Interviewer: How does a small protein grip a surface that mixes charged arginines, exposed backbone and hydrophobic patches? That is the problem at this site on 3-keto-disaccharide hydrolase from Robiginitalea.

The target is: MRKLLPLFLLGWISTLATGCSGKAETLFDPALQNWEAYGEAQWAFEGQTLVGRADSTAGFVMTNAPYGNYRLELEFLPDATINSGIFIHCPQAELSATDCYEINIWDRHPRQEYRTGAIVTRVTPLAQVHTLNRWNAYRVAAGPDSLKVWVNDTLTAVIPRPELHAGRIGLQASGTGTIRFRNVHLYPIMPD

The starting 63-residue minibinder is: MEIDREDLINFLINMGLSKEEIEEALEYVEENKDEDSDDPEDVIFKAVEKVKGLSEKEILDLL

Computed backbone of the complex, before any changes:
Amino acid sequence: MRKLLPLFLLGWISTLATGCSGKAETLFDPALQNWEAYGEAQWAFEGQTLVGRADSTAGFVMTNAPYGNYRLELEFLPDATINSGIFIHCPQAELSATDCYEINIWDRHPRQEYRTGAIVTRVTPLAQVHTLNRWNAYRVAAGPDSLKVWVNDTLTAVIPRPELHAGRIGLQASGTGTIRFRNVHLYPIMPD
Amino acid sequence: MEIDREDLINFLINMGLSKEEIEEALEYVEENKDEDSDDPEDVIFKAVEKVKGLSEKEILDLL
């Protein structure tokens, strides 16, 4: 029995992976190592909350695997100075507003067309939202026919017929300050 | 220009400017904030391009 540990572990791992099929994927389960950190930000879990801290630095975490289309739901808590955001459909382990969709977290951005709820360089937010120093919800419907973004149930951005449909997911902590993320859930949308 | 100074400094930190470069960029923005052909927010981007030498693409990737 002890010399069969590798086969037994492989069987259990395969079964557990199959058991996640057809349900929301919890991207921040501390038991799963789905993310890699890049740059100089400090990342740590405080309970089930991922905390990103920047001190005049740039940084992000990015998924090791690419994803197709999905509905992404998460909660976030920015302080007044952090530059944060959700990057989706990134082809490389790089943050790029042109190669990804950058869904921004920065209420006080000096160029308000890029404020929280924007898709940077692509969509100015449809509404003013106020997110500083409290828990908020992002909902991202990254579908085959549209990309839609809500902050606290307010629609802030729509891209009809998006051109990007696959890639890695990134979370940013840059500049100076703290961002918190929790309850990150991904609901896959099957290709047509 | 109506942009808060602390917000502008925070933006310049995000663009990777040193303390000395931030002072230079703030001076540029002050000297150019009332240019008749420029959007005040565009003056901030021009300050970063002039002082730090970042291209437009590099700036957009730091937003």
């Amino acid at each position: 029995m002890r010399k069969l540990l590798p086969l037994f572990l492989l069987g259990w791992i395969s079964t557990l992976a199959t058991g996640c099929s057809g349900k929301a994927e919890t991207l921040f389960d501390p038991a799963l190592q789905n993310w890699e950190a890049y740059g100089e930000a400090q990342w740590a879990f405080e309970g089930q909350t991922l905390v990103g801290r920047a001190d005049s630095t740039a940084g992000f975490v990015m998924t090791n695997a690419p994803y197709g289309n999905y509905r992404l739901e998460l909660e976030f808590l920015p302080d007044a100075t952090i530059n944060s955001g959700i990057f989706i459909h990134c082809p490389q382990a790089e943050l790029s507003a042109t190669d990804c969709y950058e869904i921004n977290i920065w209420d006080r951005h000096p160029r308000q067309e890029y404020r929280t709820g924007a898709i940077v360089t692509r969509v100015t937010p449809l509404a003013q939202v106020h997110t500083l120093n409290r828990w908020n919800a992002y909902r991202v419907a990254a579908g085959p026919d549209s990309l839609k973004v809500w902050v606290n149930d307010t629609l802030t951005a729509v891209i009809p017929r998006p051109e990007l449909h696959a890639g890695r997911i990134g979370l940013q902590a840059s500049g100076t300050g703290t961002i918190r993320f929790r309850n990150v859930h991904l609901y896959p949308i099957m290709p047509d | 220009m109506e942009i808060d100074r602390e917000d502008l400094i925070n933006f310049l930190i995000n663009m990777g400017l040193s303390k000395e470069e931030i002072e230079e960029a703030l001076e540029y923005v002050e000297e150019n904030k009332d240019e008749d052909s420029d959007d005040p927010e565009d003056v901030i981007f021009k300050a970063v391009e002039k002082v730090k030498g970042l291209s437009e693409k590099e700036i957009l990737d730091l937003l």

Designer: It has to cover the greasy patches while giving the polar groups partners in place of water. Every structure and binding change we discuss is a computed prediction, not an observation.

Interviewer: In the first round, is there any binding benefit from E41Y/D61L/L63F?

Designer: None, it's a large predicted liability. Originally, binder E41 rests against target R111, D61 hydrogen-bonds to target S96 and A97, and L63 nestles against target Y114 and V120. Leucine cannot make aspartate's side-chain bonds, and both new rings need more room. The variant has no reliable placement, so those are only possible causes.

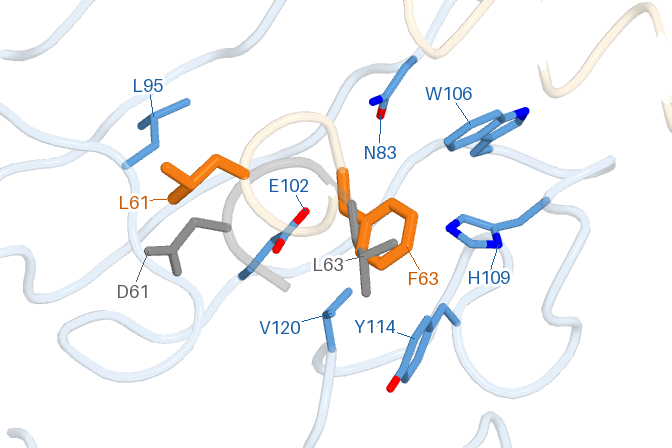
L63F and D61L near target L95, Y114 and V120, with old side chains gray, new ones orange and target residues blue. The close-ups each come from a single predicted structure, whose polar contacts are dashed; the discussion ignores those that don't recur across predictions.

Interviewer: Would ordering N10V/I13N/K57Q give me a better binder?

Designer: No, a far worse one is predicted, with no dependable binding position. The edits remove the groups that bond binder N10 to target T81's backbone and K57 to target T98, and make I13's contact with target S56 polar. Any of these could contribute.

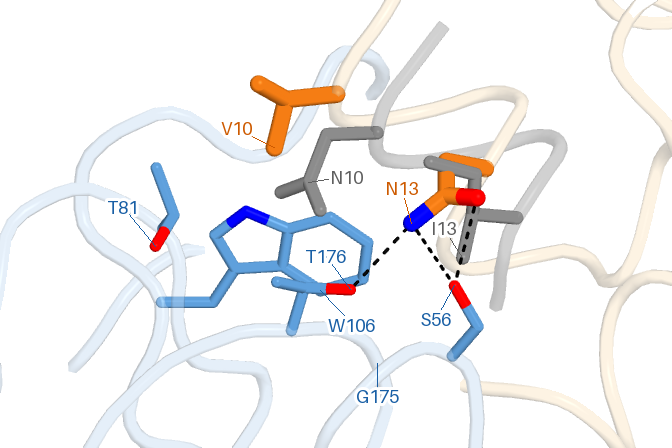
I13N and N10V with target S56, T81 and G175.

Interviewer: Does I3A/E41D/D42R bind more tightly than the best design so far?

Designer: No, less tightly in the model. Alanine loses I3's contact with target P110, while D41 still touches target R111. Binder D42's salt bridge to that arginine becomes a meeting of positive charges. Repulsion and lost packing plausibly both cost something.

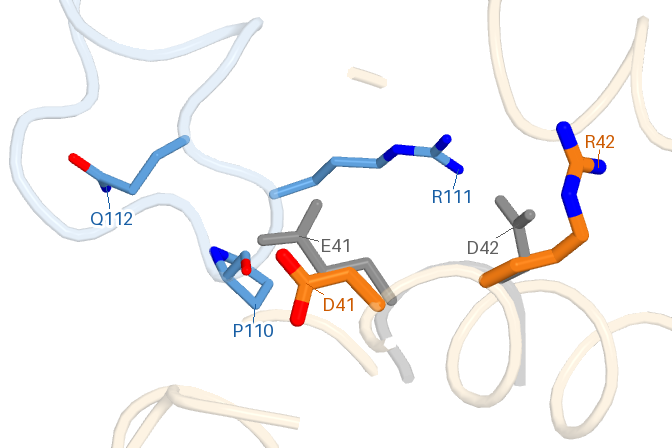
E41D and D42R beside target P110, R111 and Q112.

Interviewer: Is F11L/I44W/L60V expected to increase affinity?

Designer: No, a large decrease is expected, and the docking becomes uncertain. Binder F11 lies against target W106, H109 and P110, rings that leucine may cover less well. But tryptophan also adds bulk where I44 grazes that proline, and valine shortens the side chain meeting target T121.

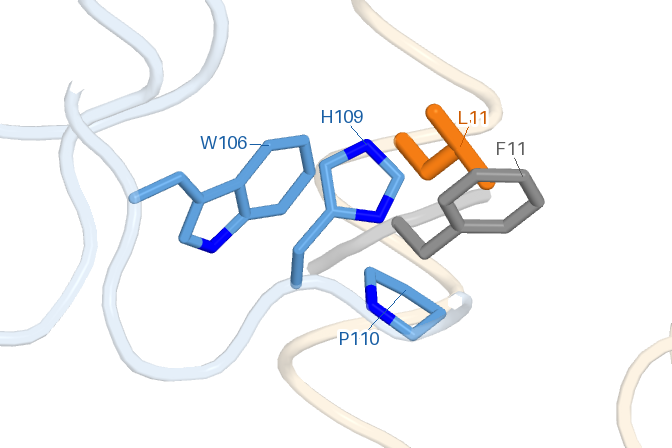
F11L against target W106, H109 and P110.

Interviewer: After I3M/L60K, how well does it bind?

Designer: Probably much less well, by prediction. Binder I3 and L60 touch target P110 and T121, respectively. Both replacements are more flexible, and lysine adds a charge, but without a credible complex I can't say which matters.

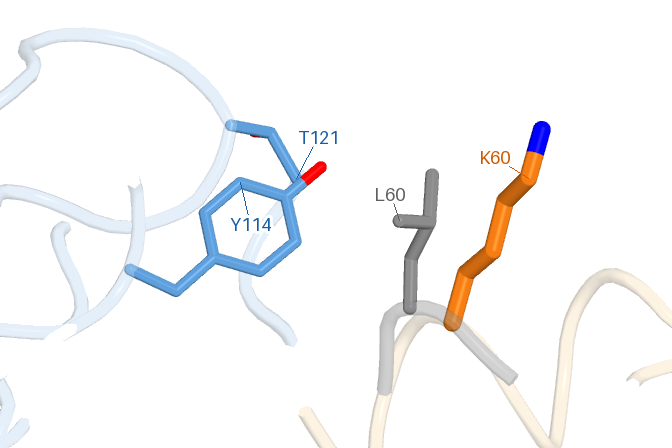
L60K near target Y114 and T121.

Interviewer: Any benefit from D7N/F45M/L60A?

Designer: None, it's a heavy computed liability, with no settled arrangement. Neutral asparagine cannot keep D7's salt bridge to target R108. The binder also gives up an aromatic face against target R111 and most of the side chain reaching target T121, so blame may be shared.

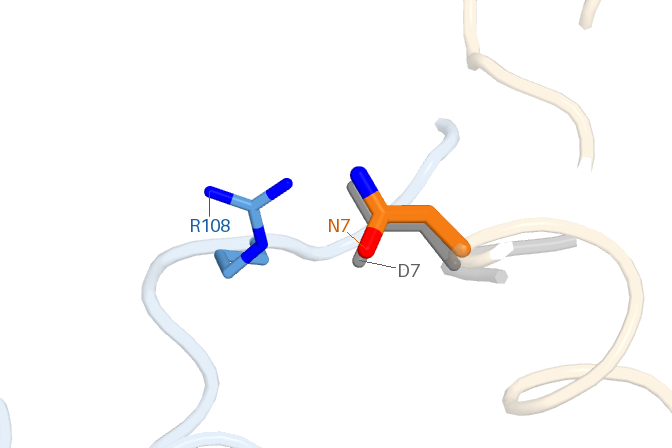
D7N beside target R108, with the variant laid onto the earlier design's pose.

Interviewer: Would I get a better binder by ordering I3R/I13V?

Designer: No, a much worse one is expected. Arginine puts charge where binder I3 meets the nonpolar ring of target P110, and valine trims the side chain touching target S56. Poorer packing is plausible, though the new contacts are unresolved.

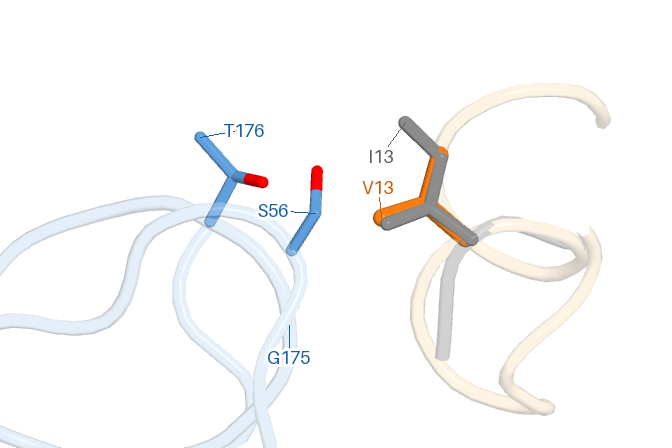
I13V with target S56, G175 and T176.

Interviewer: Does K50Y/D61K hold the target more tightly?

Designer: No, it's modelled as binding less tightly. Binder position 50 makes no lasting contact either way. K61 merely brushes target L95, losing aspartate's bonds to target S96 and the A97 backbone, probably because lysine cannot accept hydrogen bonds. Elsewhere, binder L60 gains contact with target Y114, while L63 loses its backbone bond to target N104.

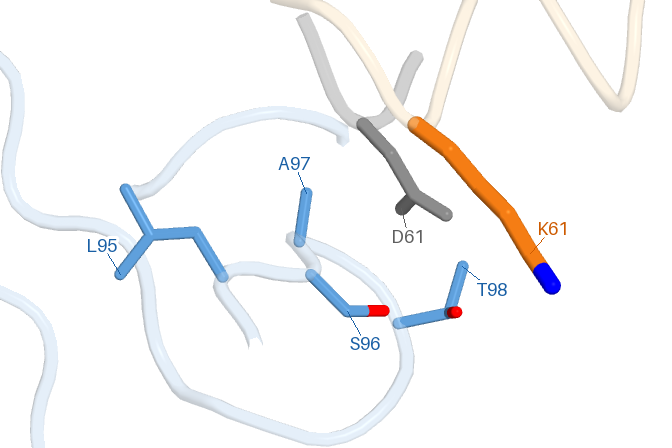
D61K beside target L95, S96, A97 and T98.

Interviewer: Should we expect higher affinity from D4W/N10A?

Designer: No, expect a steep drop. Binder D4 only skims target R108, and tryptophan replaces its complementary charge with bulk. Alanine removes the amide bonding to target T81. Both are suspects, since the variant can't be placed with confidence.

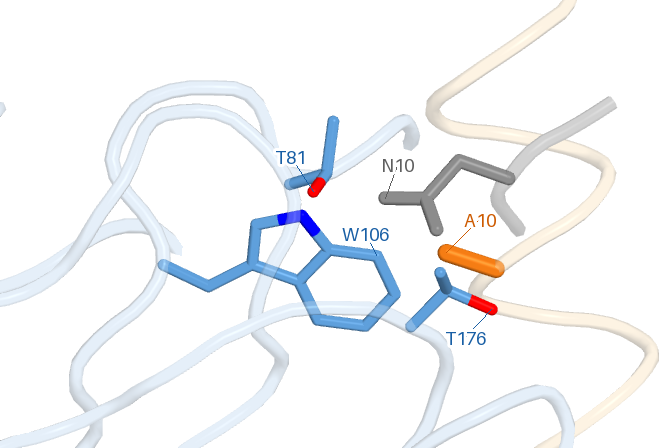
N10A near target T81, W106 and T176.

Interviewer: How well does it bind after L62V/L63Y?

Designer: Probably far less well, as computed, with no trustworthy geometry. Binder L62 and L63 bond through their backbones to target N83 and N104. Valine's branching or tyrosine's larger ring might push that backbone out of position.

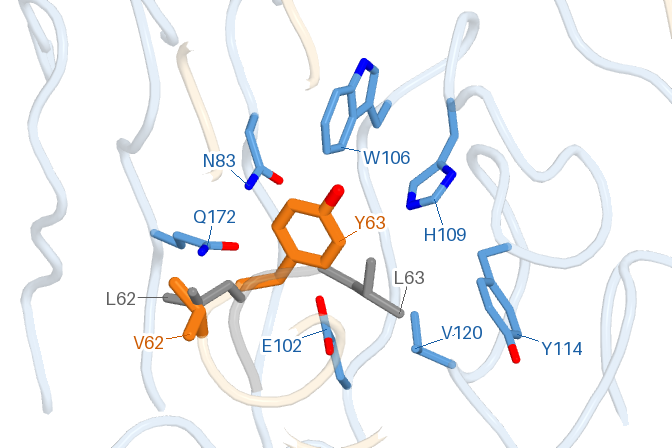
L63Y and L62V with target N83, Y114, V120 and Q172.

Interviewer: Does D7E/L62M bring any benefit?

Designer: None, it's a major predicted liability. Glutamate keeps the charge that pairs with target R108 but reaches farther, and methionine stays hydrophobic where the backbone meets target N83. Shape may matter as well as chemical class, but no clear complex emerges to explain it.

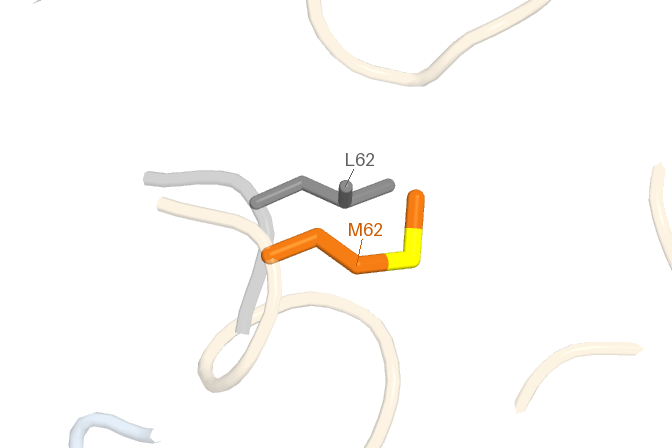
L62M, with no target residue close enough to be drawn.

Interviewer: Would ordering L17M/E41M improve on what I have?

Designer: Yes, a better binder is predicted, and it becomes the best design so far. M41 touches target P110 as well as R111 and removes a negative charge near target E113. Binder I13 gains contact with target G175, while F11 loses target W106. Position 17 has no stable target contact before or after, but could act through the fold, so neither edit gets sole credit. Both carry forward.

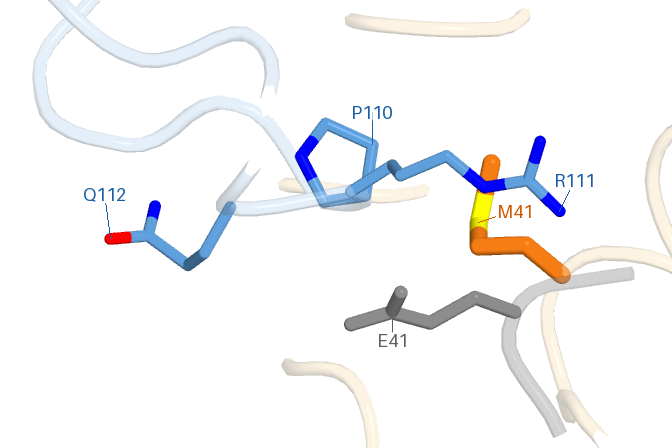
E41M beside target P110, R111 and Q112.

Interviewer: Does adding L12F/M41E/D61N make that design bind more tightly?

Designer: Yes, more tightly in the model. The restored E41 keeps both packing contacts and forms a salt bridge to target R111, despite sitting near target E113 again. N61 retains the bond to target A97's backbone but lets go of S96. Binder F11 regains target W106, while position 12 stays off the interface. The contributions can't be separated. The best design so far now carries L12F/L17M/D61N.

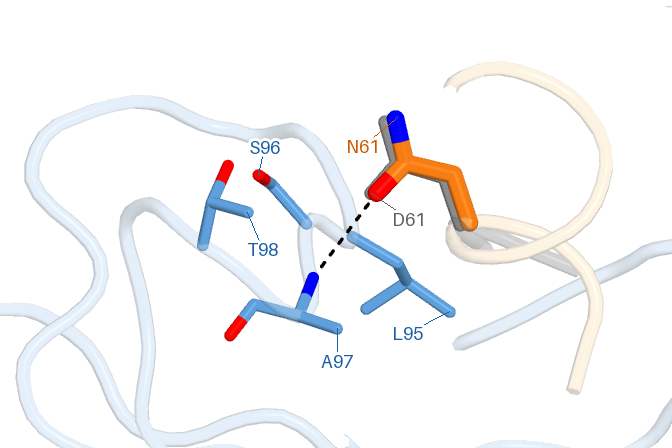
D61N with target L95, S96, A97 and T98.

Interviewer: Is D7Q/F11Y/L63M expected to raise affinity?

Designer: No, a sharp decrease is expected, and the binding mode is unclear. Glutamine lacks the charge for target R108, tyrosine adds a hydroxyl to the ring against target W106, H109 and P110, and methionine reshapes the side chain meeting target Y114 and V120. Each could hurt.

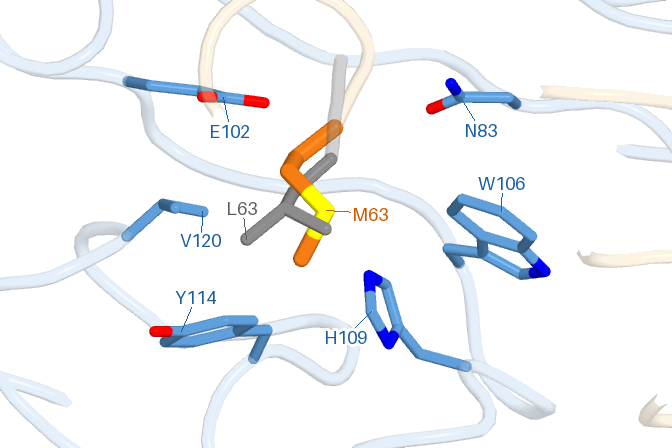
L63M near target W106, Y114 and V120.

Interviewer: After I13K/E41K, how is the binding?

Designer: Probably weaker, the prediction says. Neither lysine holds a steady contact. Position 13 leaves target S56 and G175, and position 41 loses its packing on target P110 and R111 along with the salt bridge, which could account for the decline.

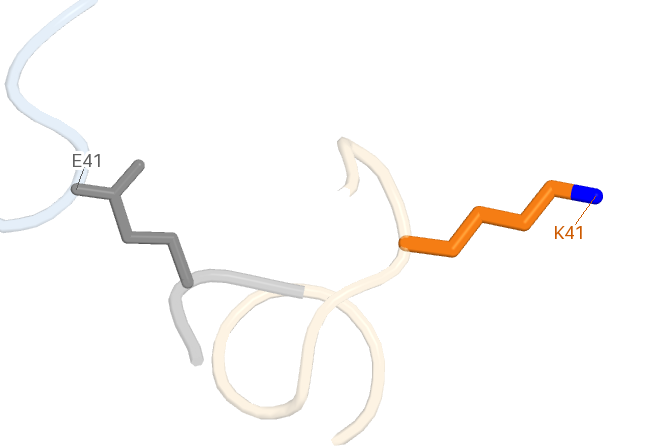
E41K, with the old binder laid onto the new pose and no target residue near enough to draw.

Interviewer: Any binding benefit from D39Q/L60T?

Designer: No predicted benefit and no harm, so neither edit is kept. Binder D39 only grazes target R111, and glutamine makes no lasting contact. T60 still rests on target T121, suggesting that this contact doesn't require leucine.

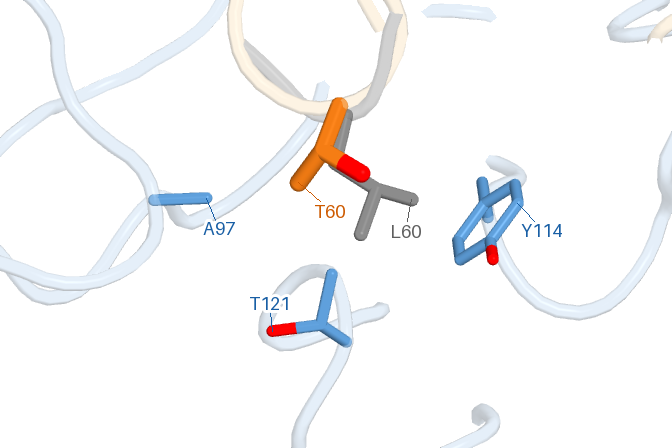
L60T with target A97, Y114 and T121.

Interviewer: Would L62T/L63N be a better binder to order?

Designer: No, it's computed to be far worse. T62 loses the backbone bond to target N83. N63 abandons target Y114 and V120, and its backbone bond moves from target N104 to Q172. Binder F11 also loses target H109. A new salt bridge from binder E56 to target R111 and contact between L60 and target Y114 apparently can't compensate. I infer that the leucines help seat the chain's end.

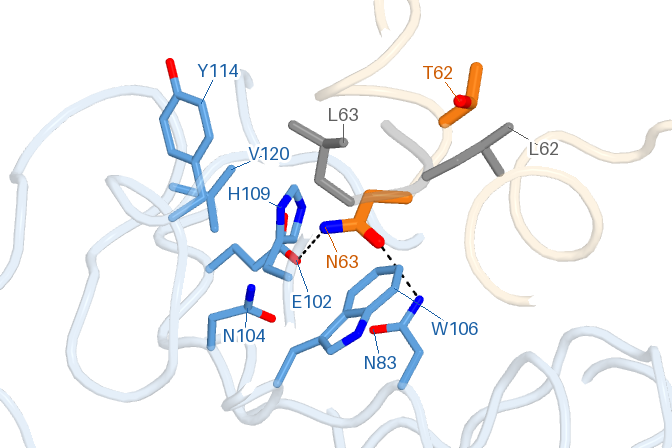
L63N and L62T among target N83, N104, Y114 and V120.

Interviewer: Does E41K/L60E bind more tightly than the best design so far?

Designer: No, about as tightly in the model, so it isn't adopted. K41 loses the salt bridge and target P110 but still lies against target R111, and E60 keeps touching target T121. That casts suspicion on I13K in the earlier pairing, although L60E could be compensating here.

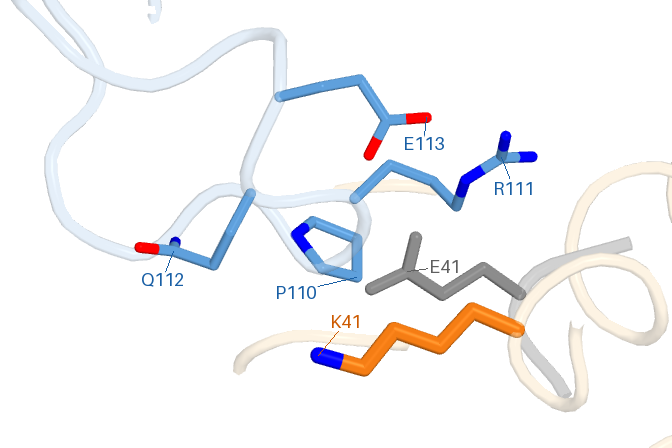
E41K beside target P110, R111, Q112 and E113.

Interviewer: Which design is best overall?

Designer: The one carrying L12F/L17M/D61N. It is predicted to bind far better than the start, with a confidently modelled interface.

Its sequence is: MEIDREDLINFFINMGMSKEEIEEALEYVEENKDEDSDDPEDVIFKAVEKVKGLSEKEILNLL

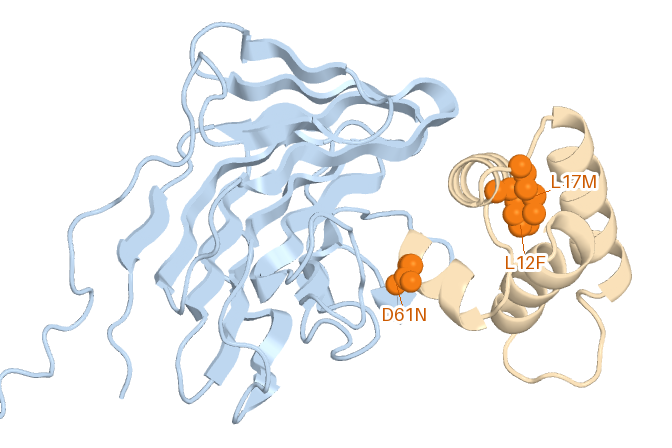
The whole final complex, with the target pale blue, the binder pale orange and the side chains that differ from the start as orange spheres.

Interviewer: So what does this target want from a binder?

Designer: The predictions favor a first helix with F11 against target W106, H109 and P110, I13 against target S56 and G175, and the amides of N10 and N14 bonding to target T81, N83 and G175. Acidic binder D4 and D7 pair with target R108, while I3 covers target P110 and F45 lies on target R111. At the far end, they favor a small hydrogen-bond acceptor at 61 and leucines at 62 and 63, whose backbones meet target N83 and N104, with L63 covering target Y114 and V120.

Binder positions 41 and 60 look more tolerant, depending on accompanying edits: glutamate, methionine or lysine can serve at 41, and leucine, threonine or glutamate at 60. The predictions argue against replacing the terminal leucines, disturbing the first helix's contact face, or putting positive charge at 42 or 61. Every round combines edits, so these single-position preferences remain inferences.